The target is an SMI1/KNR4 family protein from Bacillales.

Target sequence, possibly a single domain of the protein: MIADFRVLTEFLQGHDEARGSISEEDIQKQERRLGKPFPAALREYYKRFGRSQYITQHCNNQYEPMLLEDIFVPDSDFFTTDKAFLIFYQCEESVIYCGIRFSDLTKEDPPVYLCAWNHPDWSLENESLTNFLVSKAFIQMGWRTGCPIGLFLMRTCGGYRTIDPIGD

Starting antibody Fv, numbered sequentially along each chain: VH: QVQLVQSGAEVKKPGASVKVSCKASGYTKTYSFMHWVRQAPGQGLEYMGWIKLRSGYTNYAQKFQGRVTMTRDTSISTVYMEVRRLRSDDTAVYYCATGHNRPGVWGQGTLVTVSS VL: DIVMTQSPSSLSASVGDRVTITCRASQNINNLLHWYQHEPGKAPKLLIYAASKLQGGVTSRFSGSGSGTDFTLTISTLQPEDFATYYCLQSYDKSLTFGGGTKVDIK

Computed backbone of the complex, before any changes:
């Protein structure tokens, strides 16, 4: 089953998705480096958006999925109590990480867990990796554009007039 | 595996600045931090702050906010720590250390002497 | 800042003794407490992390315990090479802080 990113694709229409692509071979290289398989939803996200200027490549220090090459598995030096997580998302300023439990990596759309600097135990963040990735992408686009959450809702709800985006 | 090599000892006058470098050799991870710690003569260890190696994000201990700047150059795997407006009580051995939420592997230390 | 209070500030012991050093935090820091050994002229060395976990390459004579506000470093059988100052460090706050240190002198 392929994860449904249609709402994100429609919102990002045009330019951003045309910025090169991540191939299946690129993903397999990272799976070999990490010794862990990617769930179908994560694989599909990176193939479509892994080089996105709006939600992945430009936002090294913000709330966003990591660059494909930066996805990691913790070693003993990492601060969390449980190290059996594939970490694909971070907030640099708050030192927050999100990951997928190793036992869930064979699921197509697994749950996502969160930990933070002073909270080394993983807690459930979202039951669905697809929903997690979509929601974080829209938050990131809102932050980057300076738009209120209302503009996001207007664009995604259908039937509303589009408000001019930043850089119209 | 990771080794940290710091720049050499420095002698400075009060009011000057000092910039200590810390070069990492070996593999460093994308999530690694560089911590800075100092020890004045006859005193304990004092934590100064950290910088995230990949992003350059910093956090400084309150005592040093406004006087300390940490930067990095990822092309040469080097971190810099600068203390401005030096005072005699800034005389110390300054250490860099890699790790995540705590210092792990340490540099050899850099003696900075501030004398009038 | 979180204040870390170590005791004793110094102690003397004989080779073979069991040594206990304590560290108290000014607030709950969960298990985010680490122990370091510092010999004069050398860089500090991480011994124990996350209150009780032994760092790789460190002798099992060292052990740590505690959580919350009260923490203990124990050296089970003191050896001549254990002459050093020991520090606790909290990492609960992003502004990390050291305890004042405990100097261990060997009689």
């Amino acid at each position: 089953m392929i994860a449904d990113f249609r709402v994100l694709t429609e919102f990002l229409q045009g330019h951003d998705e045309a910025r090169g692509s991540i191939s299946e071979e690129d993903i397999q290289k990272q799976e070999r480096r990490l010794g862990k398989p990617f769930p179908a939803a994560l694989r599909e996200y990176y193939k479509r958006f892994g080089r996105s200027q709006y939600i992945t490549q430009h936002c090294n220090n913000q709330y966003e999925p990591m660059l494909l090459e930066d996805i990691f598995v913790p070693d003993s030096d990492f601060f969390t109590t449980d190290k059996a997580f594939l970490i694909f998302y971070q907030c640099e300023e708050s030192v927050i990480y999100c990951g997928i439990r190793f036992s869930d990596l064979t699921k197509e759309d697994p749950p996502v867990y969160l930990c933070a600097w002073n909270h080394p135990d993983w807690s459930l963040e979202n039951e669905s990796l697809t929903n997690f990735l979509v929601s974080k992408a829209f938050i990131q686009m809102g932050w980057r554009t300076g738009c209120p959450i209302g503009l996001f809702l207007m664009r995604t709800c259908g039937g509303y007039r589009t408000i001019d985006p930043i850089g119209d | 595996q990771v080794q940290l090599v710091q720049s050499g000892a420095e002698v400075k006058k009060p009011g000057a600045s000092v910039k200590v470098s810390c070069k990492a050799s070996g593999y460093t991870k994308t999530y690694s931090f560089m911590h800075w710690v100092r020890q004045a003569p006859g005193q304990g260890l004092e934590y100064m702050g950290w910088i995230k190696l990949r992003s350059g994000y910093t956090n400084y201990a309150q005592k040093f906010q406004g006087r300390v700047t940490m930067t990095r150059d990822t092309s040469i795997s080097t971190v810099y720590m600068e203390v401005r407006r030096l005072r005699s009580d800034d005389t110390a051995v300054y250490y860099c250390a890699t790790g995540h939420n705590r210092p792990g592997v340490w540099g050899q230390g850099t003696l900075v002497t501030v004398s009038s | 800042d979180i204040v870390m209070t170590q005791s004793p500030s110094s102690l003397s012991a004989s080779v073979g003794d069991r040594v206990t050093i304590t560290c108290r935090a000014s607030q709950n820091i969960n298990n985010l407490l680490h122990w370091y050994q510092h010999e004069p002229g050398k860089a500090p060395k991480l011994l124990i992390y996350a209150a009780s976990k032994l760092q790789g390459g460190v002798t099992s004579r060292f052990s740590g315990s505690g959580s919350g506000t009260d923490f203990t470093l124990t050296i089970s059988t003191l050896q001549p090479e254990d002459f050093a100052t020991y520090y606790c460090l909290q990492s609960y706050d992003k502004s990390l802080t050291f305890g004042g240190g405990t100097k261990v002198d060997i009689k």

All structures and binding outcomes here are computational predictions, and none has been measured.

Problem: Light-chain L32, in CDR-L1, rests against target N118. What does L32N do to the starting design?

Solution: Predicted binding is reduced. The asparagine keeps the contact and adds a hydrogen bond to the N118 backbone, but heavy-chain contacts with target D70, E92 and V95 disappear. The new bond probably does not repay those losses, and the starting design remains the current lead.

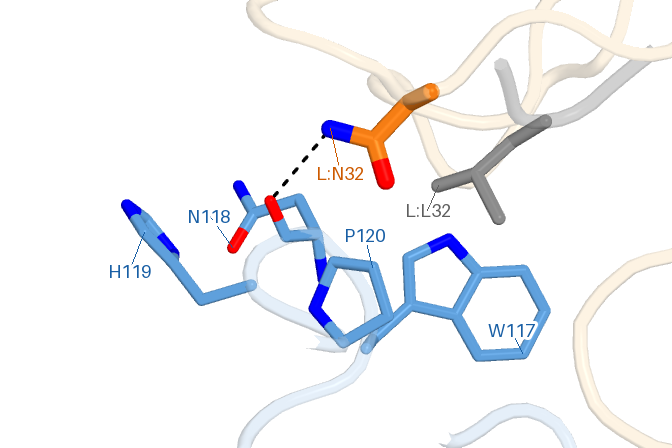
Light-chain L32N near target W117, N118 and P120, with the old side chain gray, the new one orange and target residues blue. The close-ups each come from a single predicted structure, whose polar contacts are dashed; only those that persist from model to model count as bonds in the text.

Problem: Heavy-chain S55, in CDR-H2, hydrogen-bonds to target E92. How does S55H fare?

Solution: The edit is predicted to be deleterious and is dropped. Histidine lies against E92 and hydrogen-bonds to both it and target E64, while heavy-chain W50 loses touch with target V95. These contacts offer no clear explanation, but extra hydrogen bonds evidently do not guarantee a better prediction.

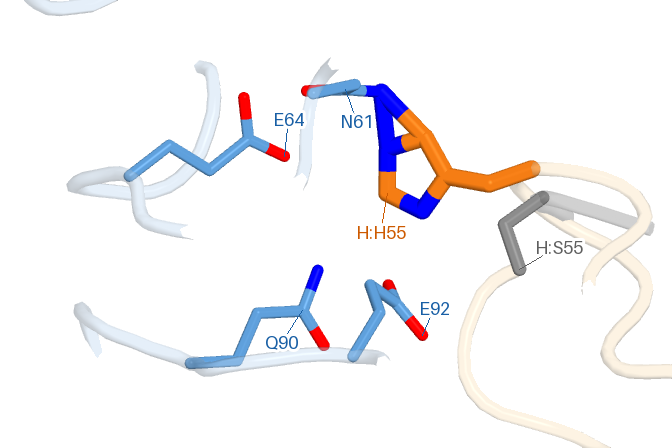
Heavy-chain S55H with target E64, Q90 and E92.

Problem: Heavy-chain Y31, in CDR-H1, sits against target F72 and F78 and hydrogen-bonds to D75. What happens with heavy-chain Y31P + S55D, which also replaces the serine bonded to target E92?

Solution: Predicted binding is greatly reduced, so neither edit is kept. Proline reaches only F72, the aspartate puts a negative charge beside E92, and heavy-chain K29 loses its salt bridge to D75. Lost aromatic packing and charge repulsion are both plausible causes, and this design cannot separate them.

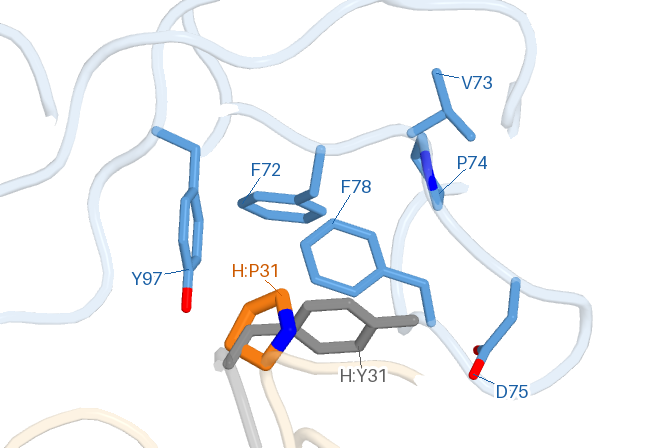
Heavy-chain Y31P with target F72, D75 and F78.

Problem: Light-chain Y49 is a framework residue with no consistent target contact. Does Y49F matter?

Solution: The edit is predicted to be neutral. Phenylalanine only grazes target S76, so the missing hydroxyl probably had little role at the interface. The current lead keeps its tyrosine.

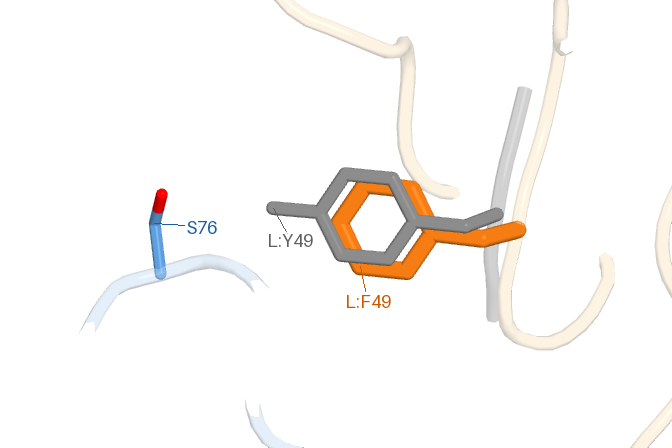
Light-chain Y49F beside target S76.

Problem: Heavy-chain Y31 meets target F72, D75 and F78, while heavy-chain N101, in CDR-H3, lies against target F79 and W117. What is the effect of Y31I + N101E?

Solution: The pair is predicted to diminish binding and is set aside. Glutamate preserves the contacts at 101, but isoleucine has no lasting hold on the target, and heavy-chain K29 and T30 let go of D75 and D70. Hydrophobicity alone may be insufficient at 31 without a ring's reach, although the added charge at 101 could also contribute.

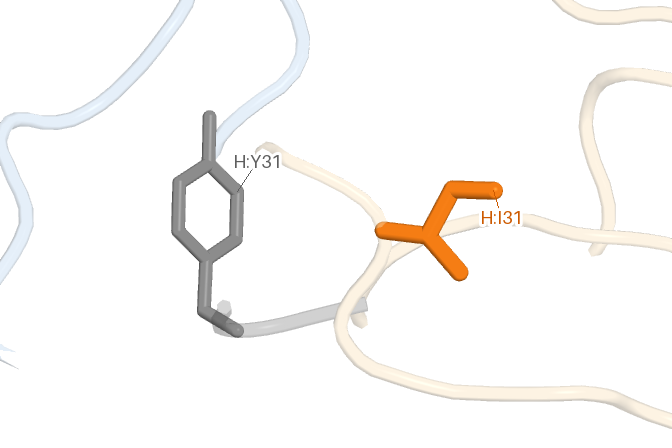
Heavy-chain Y31I, with the old binder laid onto the new pose and no target residue close enough to draw.

Problem: What about heavy-chain Y31W alone, replacing the tyrosine that contacts target F72 and F78 and hydrogen-bonds to D75?

Solution: Predicted binding is improved, and this design becomes the current lead. Tryptophan gives up the hydrogen bond but lies against F72, D77 and F78. Heavy-chain H100 gains contact with target W117, while heavy-chain R102 loses its salt bridge to D77. The broader ring likely covers the target's phenylalanines well enough to outweigh the lost polar interactions.

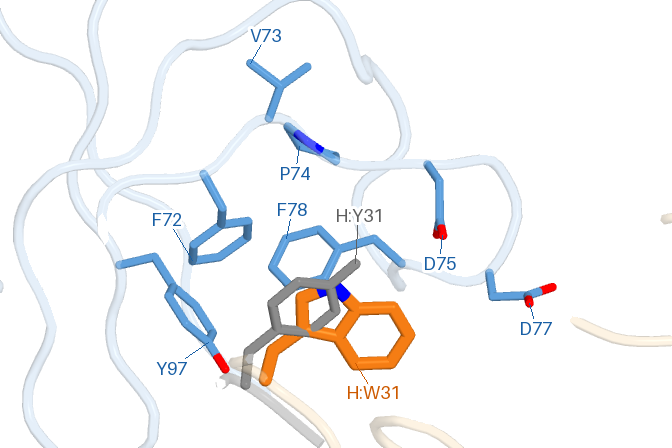
Heavy-chain Y31W with target F72, D75, D77 and F78.

Problem: In the current lead, heavy-chain F33 in CDR-H1 contacts target V95 and W117, and heavy-chain R102 in CDR-H3 only brushes target D77 and F79. How does F33L + R102W compare?

Solution: This combination is predicted to be deleterious and is not carried forward. The new tryptophan settles against F79, but leucine retains only W117, and heavy-chain H100 also loses its W117 contact. Looser packing around V95 and W117 may be responsible, though neither edit is isolated.

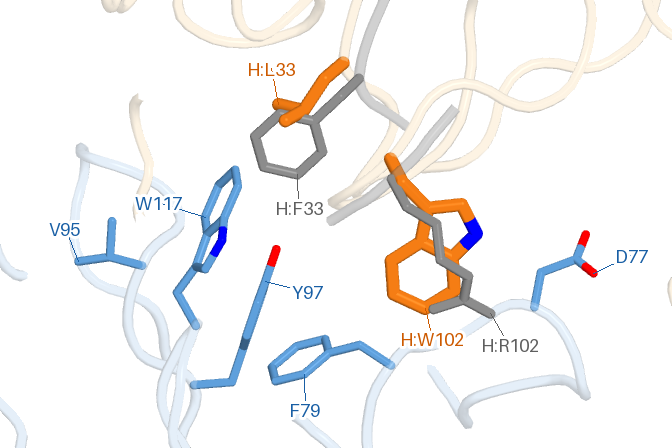
Heavy-chain F33L + R102W with target D77, F79, V95 and W117.

Problem: In CDR-H2, heavy-chain K52 forms a salt bridge with target E92, and S55 hydrogen-bonds to the same residue. What follows from K52Q + S55H?

Solution: Predicted binding is reduced, leaving the current lead in place. Glutamine bonds to target S94 instead, and histidine just skims Q90. The binder shifts, with heavy-chain W31 leaving target D77 and F78 for M66 and D70. Releasing E92 may permit this drift, but S55H was already unfavorable alone, so K52Q cannot be singled out.

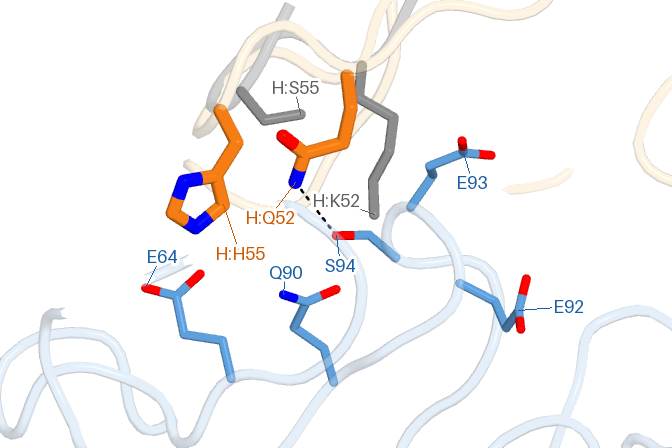
Heavy-chain K52Q + S55H with target Q90, E92 and S94.

Problem: Heavy-chain R54, in CDR-H2, forms a salt bridge with target D70. Heavy-chain H100, in CDR-H3, touches target F78, F79, Y97 and W117 and hydrogen-bonds to Y97. What does R54K + H100F do?

Solution: These edits are predicted to diminish binding and are discarded. Lysine maintains the salt bridge. Phenylalanine fits against F78, F79, V95 and Y97, but loses W117 and cannot make the hydrogen bond. This site may prefer a ring with polar atoms, although lysine could also be an imperfect substitute for arginine.

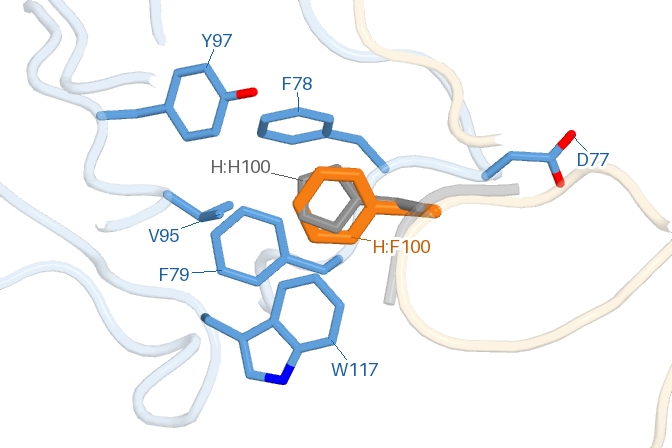
Heavy-chain H100F with target F78, F79, V95, Y97 and W117.

Problem: Heavy-chain F33 bridges target V95 and W117. How does F33V perform on its own?

Solution: The edit is predicted to be deleterious, and F33 stays. Like leucine earlier, valine reaches W117 but misses V95. Heavy-chain H100 also loses target Y97 and W117 while picking up D77. The phenyl ring probably both fills this space and helps hold H100 in position.

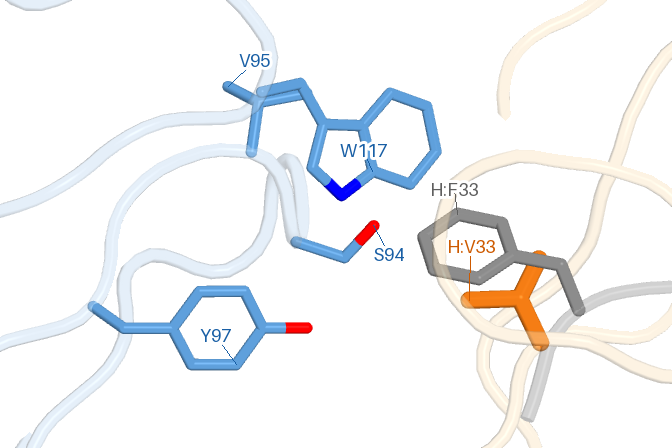
Heavy-chain F33V with target V95, Y97 and W117.

Problem: Heavy-chain K52 pairs its charge with target E92, and light-chain S91, in CDR-L3, hydrogen-bonds through its backbone to target W117. What comes of heavy-chain K52L + light-chain S91F?

Solution: Predicted binding is essentially unchanged, and neither edit is adopted. Leucine still leans on E92, and the backbone bond at 91 survives, as it needs no particular side chain. Heavy-chain R54 gains contacts with target M66 and Q90, which may offset the missing salt bridge. The charge at 52 seems dispensable, at least in this combination.

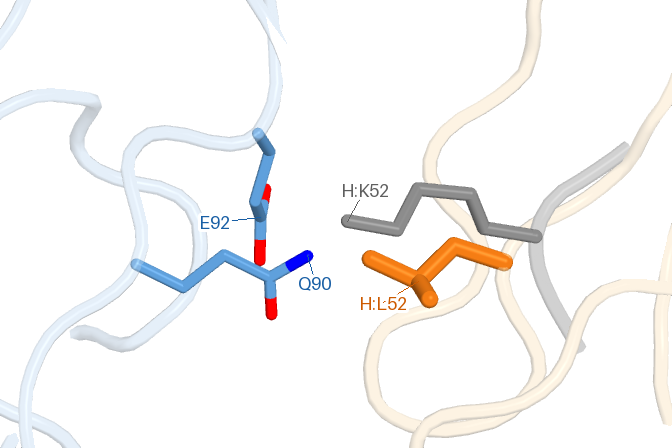
Heavy-chain K52L with target Q90 and E92.

Problem: Heavy-chain S55 hydrogen-bonds to target E92. Light-chain K94, in CDR-L3, touches target W117 and hydrogen-bonds to the backbone of E93. What is the result of heavy-chain S55L + light-chain K94F?

Solution: The pair is predicted to boost binding, and both edits join W31 in the current lead. Leucine nestles against target N60 and E92, while phenylalanine covers S94, V95 and W117. Heavy-chain Y57 gains a hydrogen bond to target Q62, and the light-chain D93 backbone gains one to W117. Wider nonpolar packing likely outweighs the surrendered hydrogen bonds, though the credit cannot be divided between the edits.

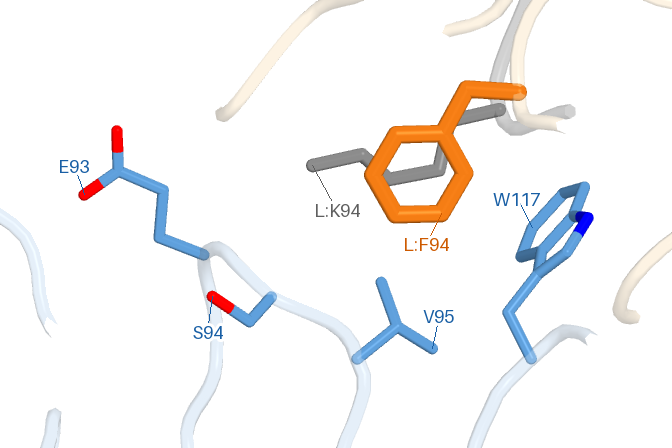
Light-chain K94F with target E93, S94, V95 and W117.

Problem: Light-chain F94 now spans target S94, V95 and W117. What does F94V change?

Solution: Predicted binding is sharply reduced, so F94 is retained. Valine touches only W117, and farther away heavy-chain K29 loses a salt bridge to target D77. A short hydrophobic side chain apparently cannot cover this surface. This supports the ring's value in the current lead, without showing whether K94F alone would have helped.

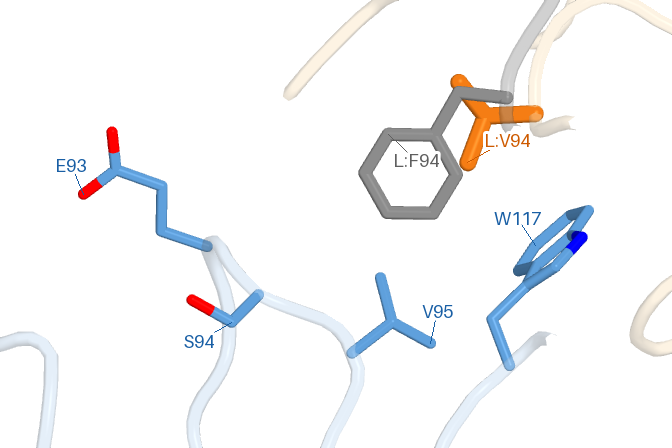
Light-chain F94V with target S94, V95 and W117.

Problem: Heavy-chain Y57, in CDR-H2, lies along target Q62, E92 and E93 and hydrogen-bonds to Q62. How does Y57Q compare?

Solution: The edit is predicted to be neutral, and the current lead stands. Glutamine gives up Q62 and E92 but stays against E93 and hydrogen-bonds to its backbone. One polar interaction may simply replace another, suggesting that this position does not require a ring.

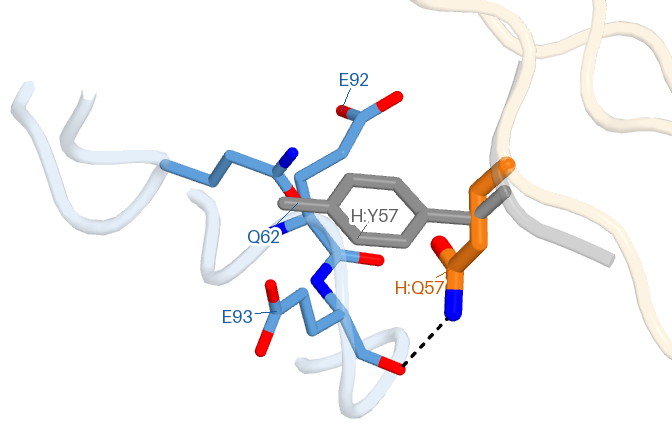
Heavy-chain Y57Q with target Q62, E92 and E93.

Problem: Heavy-chain R54 now forms salt bridges with target D70 and E92. What is the effect of R54Q?

Solution: The edit is predicted to diminish binding and is not kept. Glutamine hydrogen-bonds to target Q90, but the salt bridges vanish, as does the bond from heavy-chain Y57 to target Q62. A neutral amide is probably a poor replacement for a positive charge between these acidic residues.

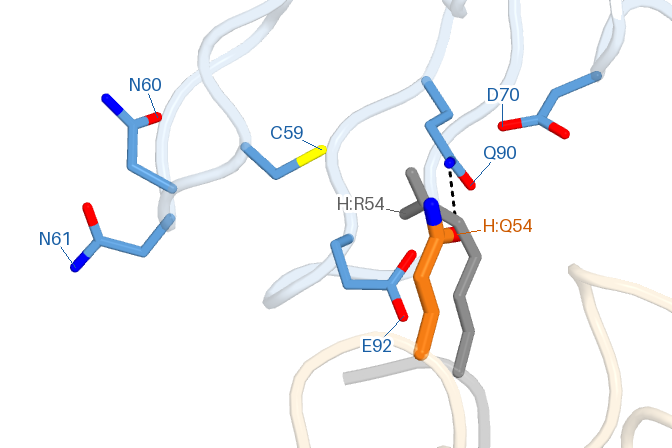
Heavy-chain R54Q with target D70, Q90 and E92.

The best design overall carries heavy-chain Y31W + heavy-chain S55L + light-chain K94F. Its predicted binding is improved over the start, and its modelled interface is of moderate confidence.

Final sequence: VH: QVQLVQSGAEVKKPGASVKVSCKASGYTKTWSFMHWVRQAPGQGLEYMGWIKLRLGYTNYAQKFQGRVTMTRDTSISTVYMEVRRLRSDDTAVYYCATGHNRPGVWGQGTLVTVSS VL: DIVMTQSPSSLSASVGDRVTITCRASQNINNLLHWYQHEPGKAPKLLIYAASKLQGGVTSRFSGSGSGTDFTLTISTLQPEDFATYYCLQSYDFSLTFGGGTKVDIK

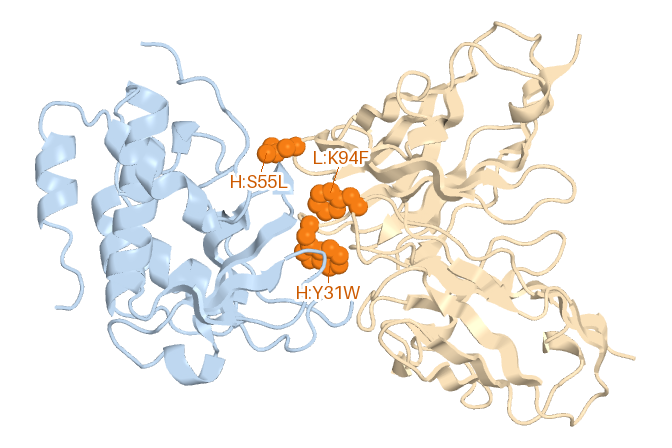
The whole final complex, with the target pale blue, the binder pale orange and side chains that differ from the start as orange spheres.

For this target, the predictions favor aromatic rings over its hydrophobic patches: tryptophan at heavy-chain 31 against target F72 and F78, and phenylalanine at heavy-chain 33 and light-chain 94 against target V95 and W117. They also favor arginine at heavy-chain 54, between target D70 and E92. With less certainty, because the evidence comes from paired edits, they support leucine at heavy-chain 55 and a histidine at heavy-chain 100 that can hydrogen-bond to target Y97. Heavy-chain 57 and light-chain 49 tolerate the replacements tried.

The predictions argue against shrinking those rings to aliphatic side chains, removing the charge at heavy-chain 54, or placing histidine at heavy-chain 55 or asparagine at light-chain 32. An acidic residue beside target E92 also looks risky. Throughout, a new hydrogen bond appears to be a poor trade if it disturbs the surrounding packing or salt bridges.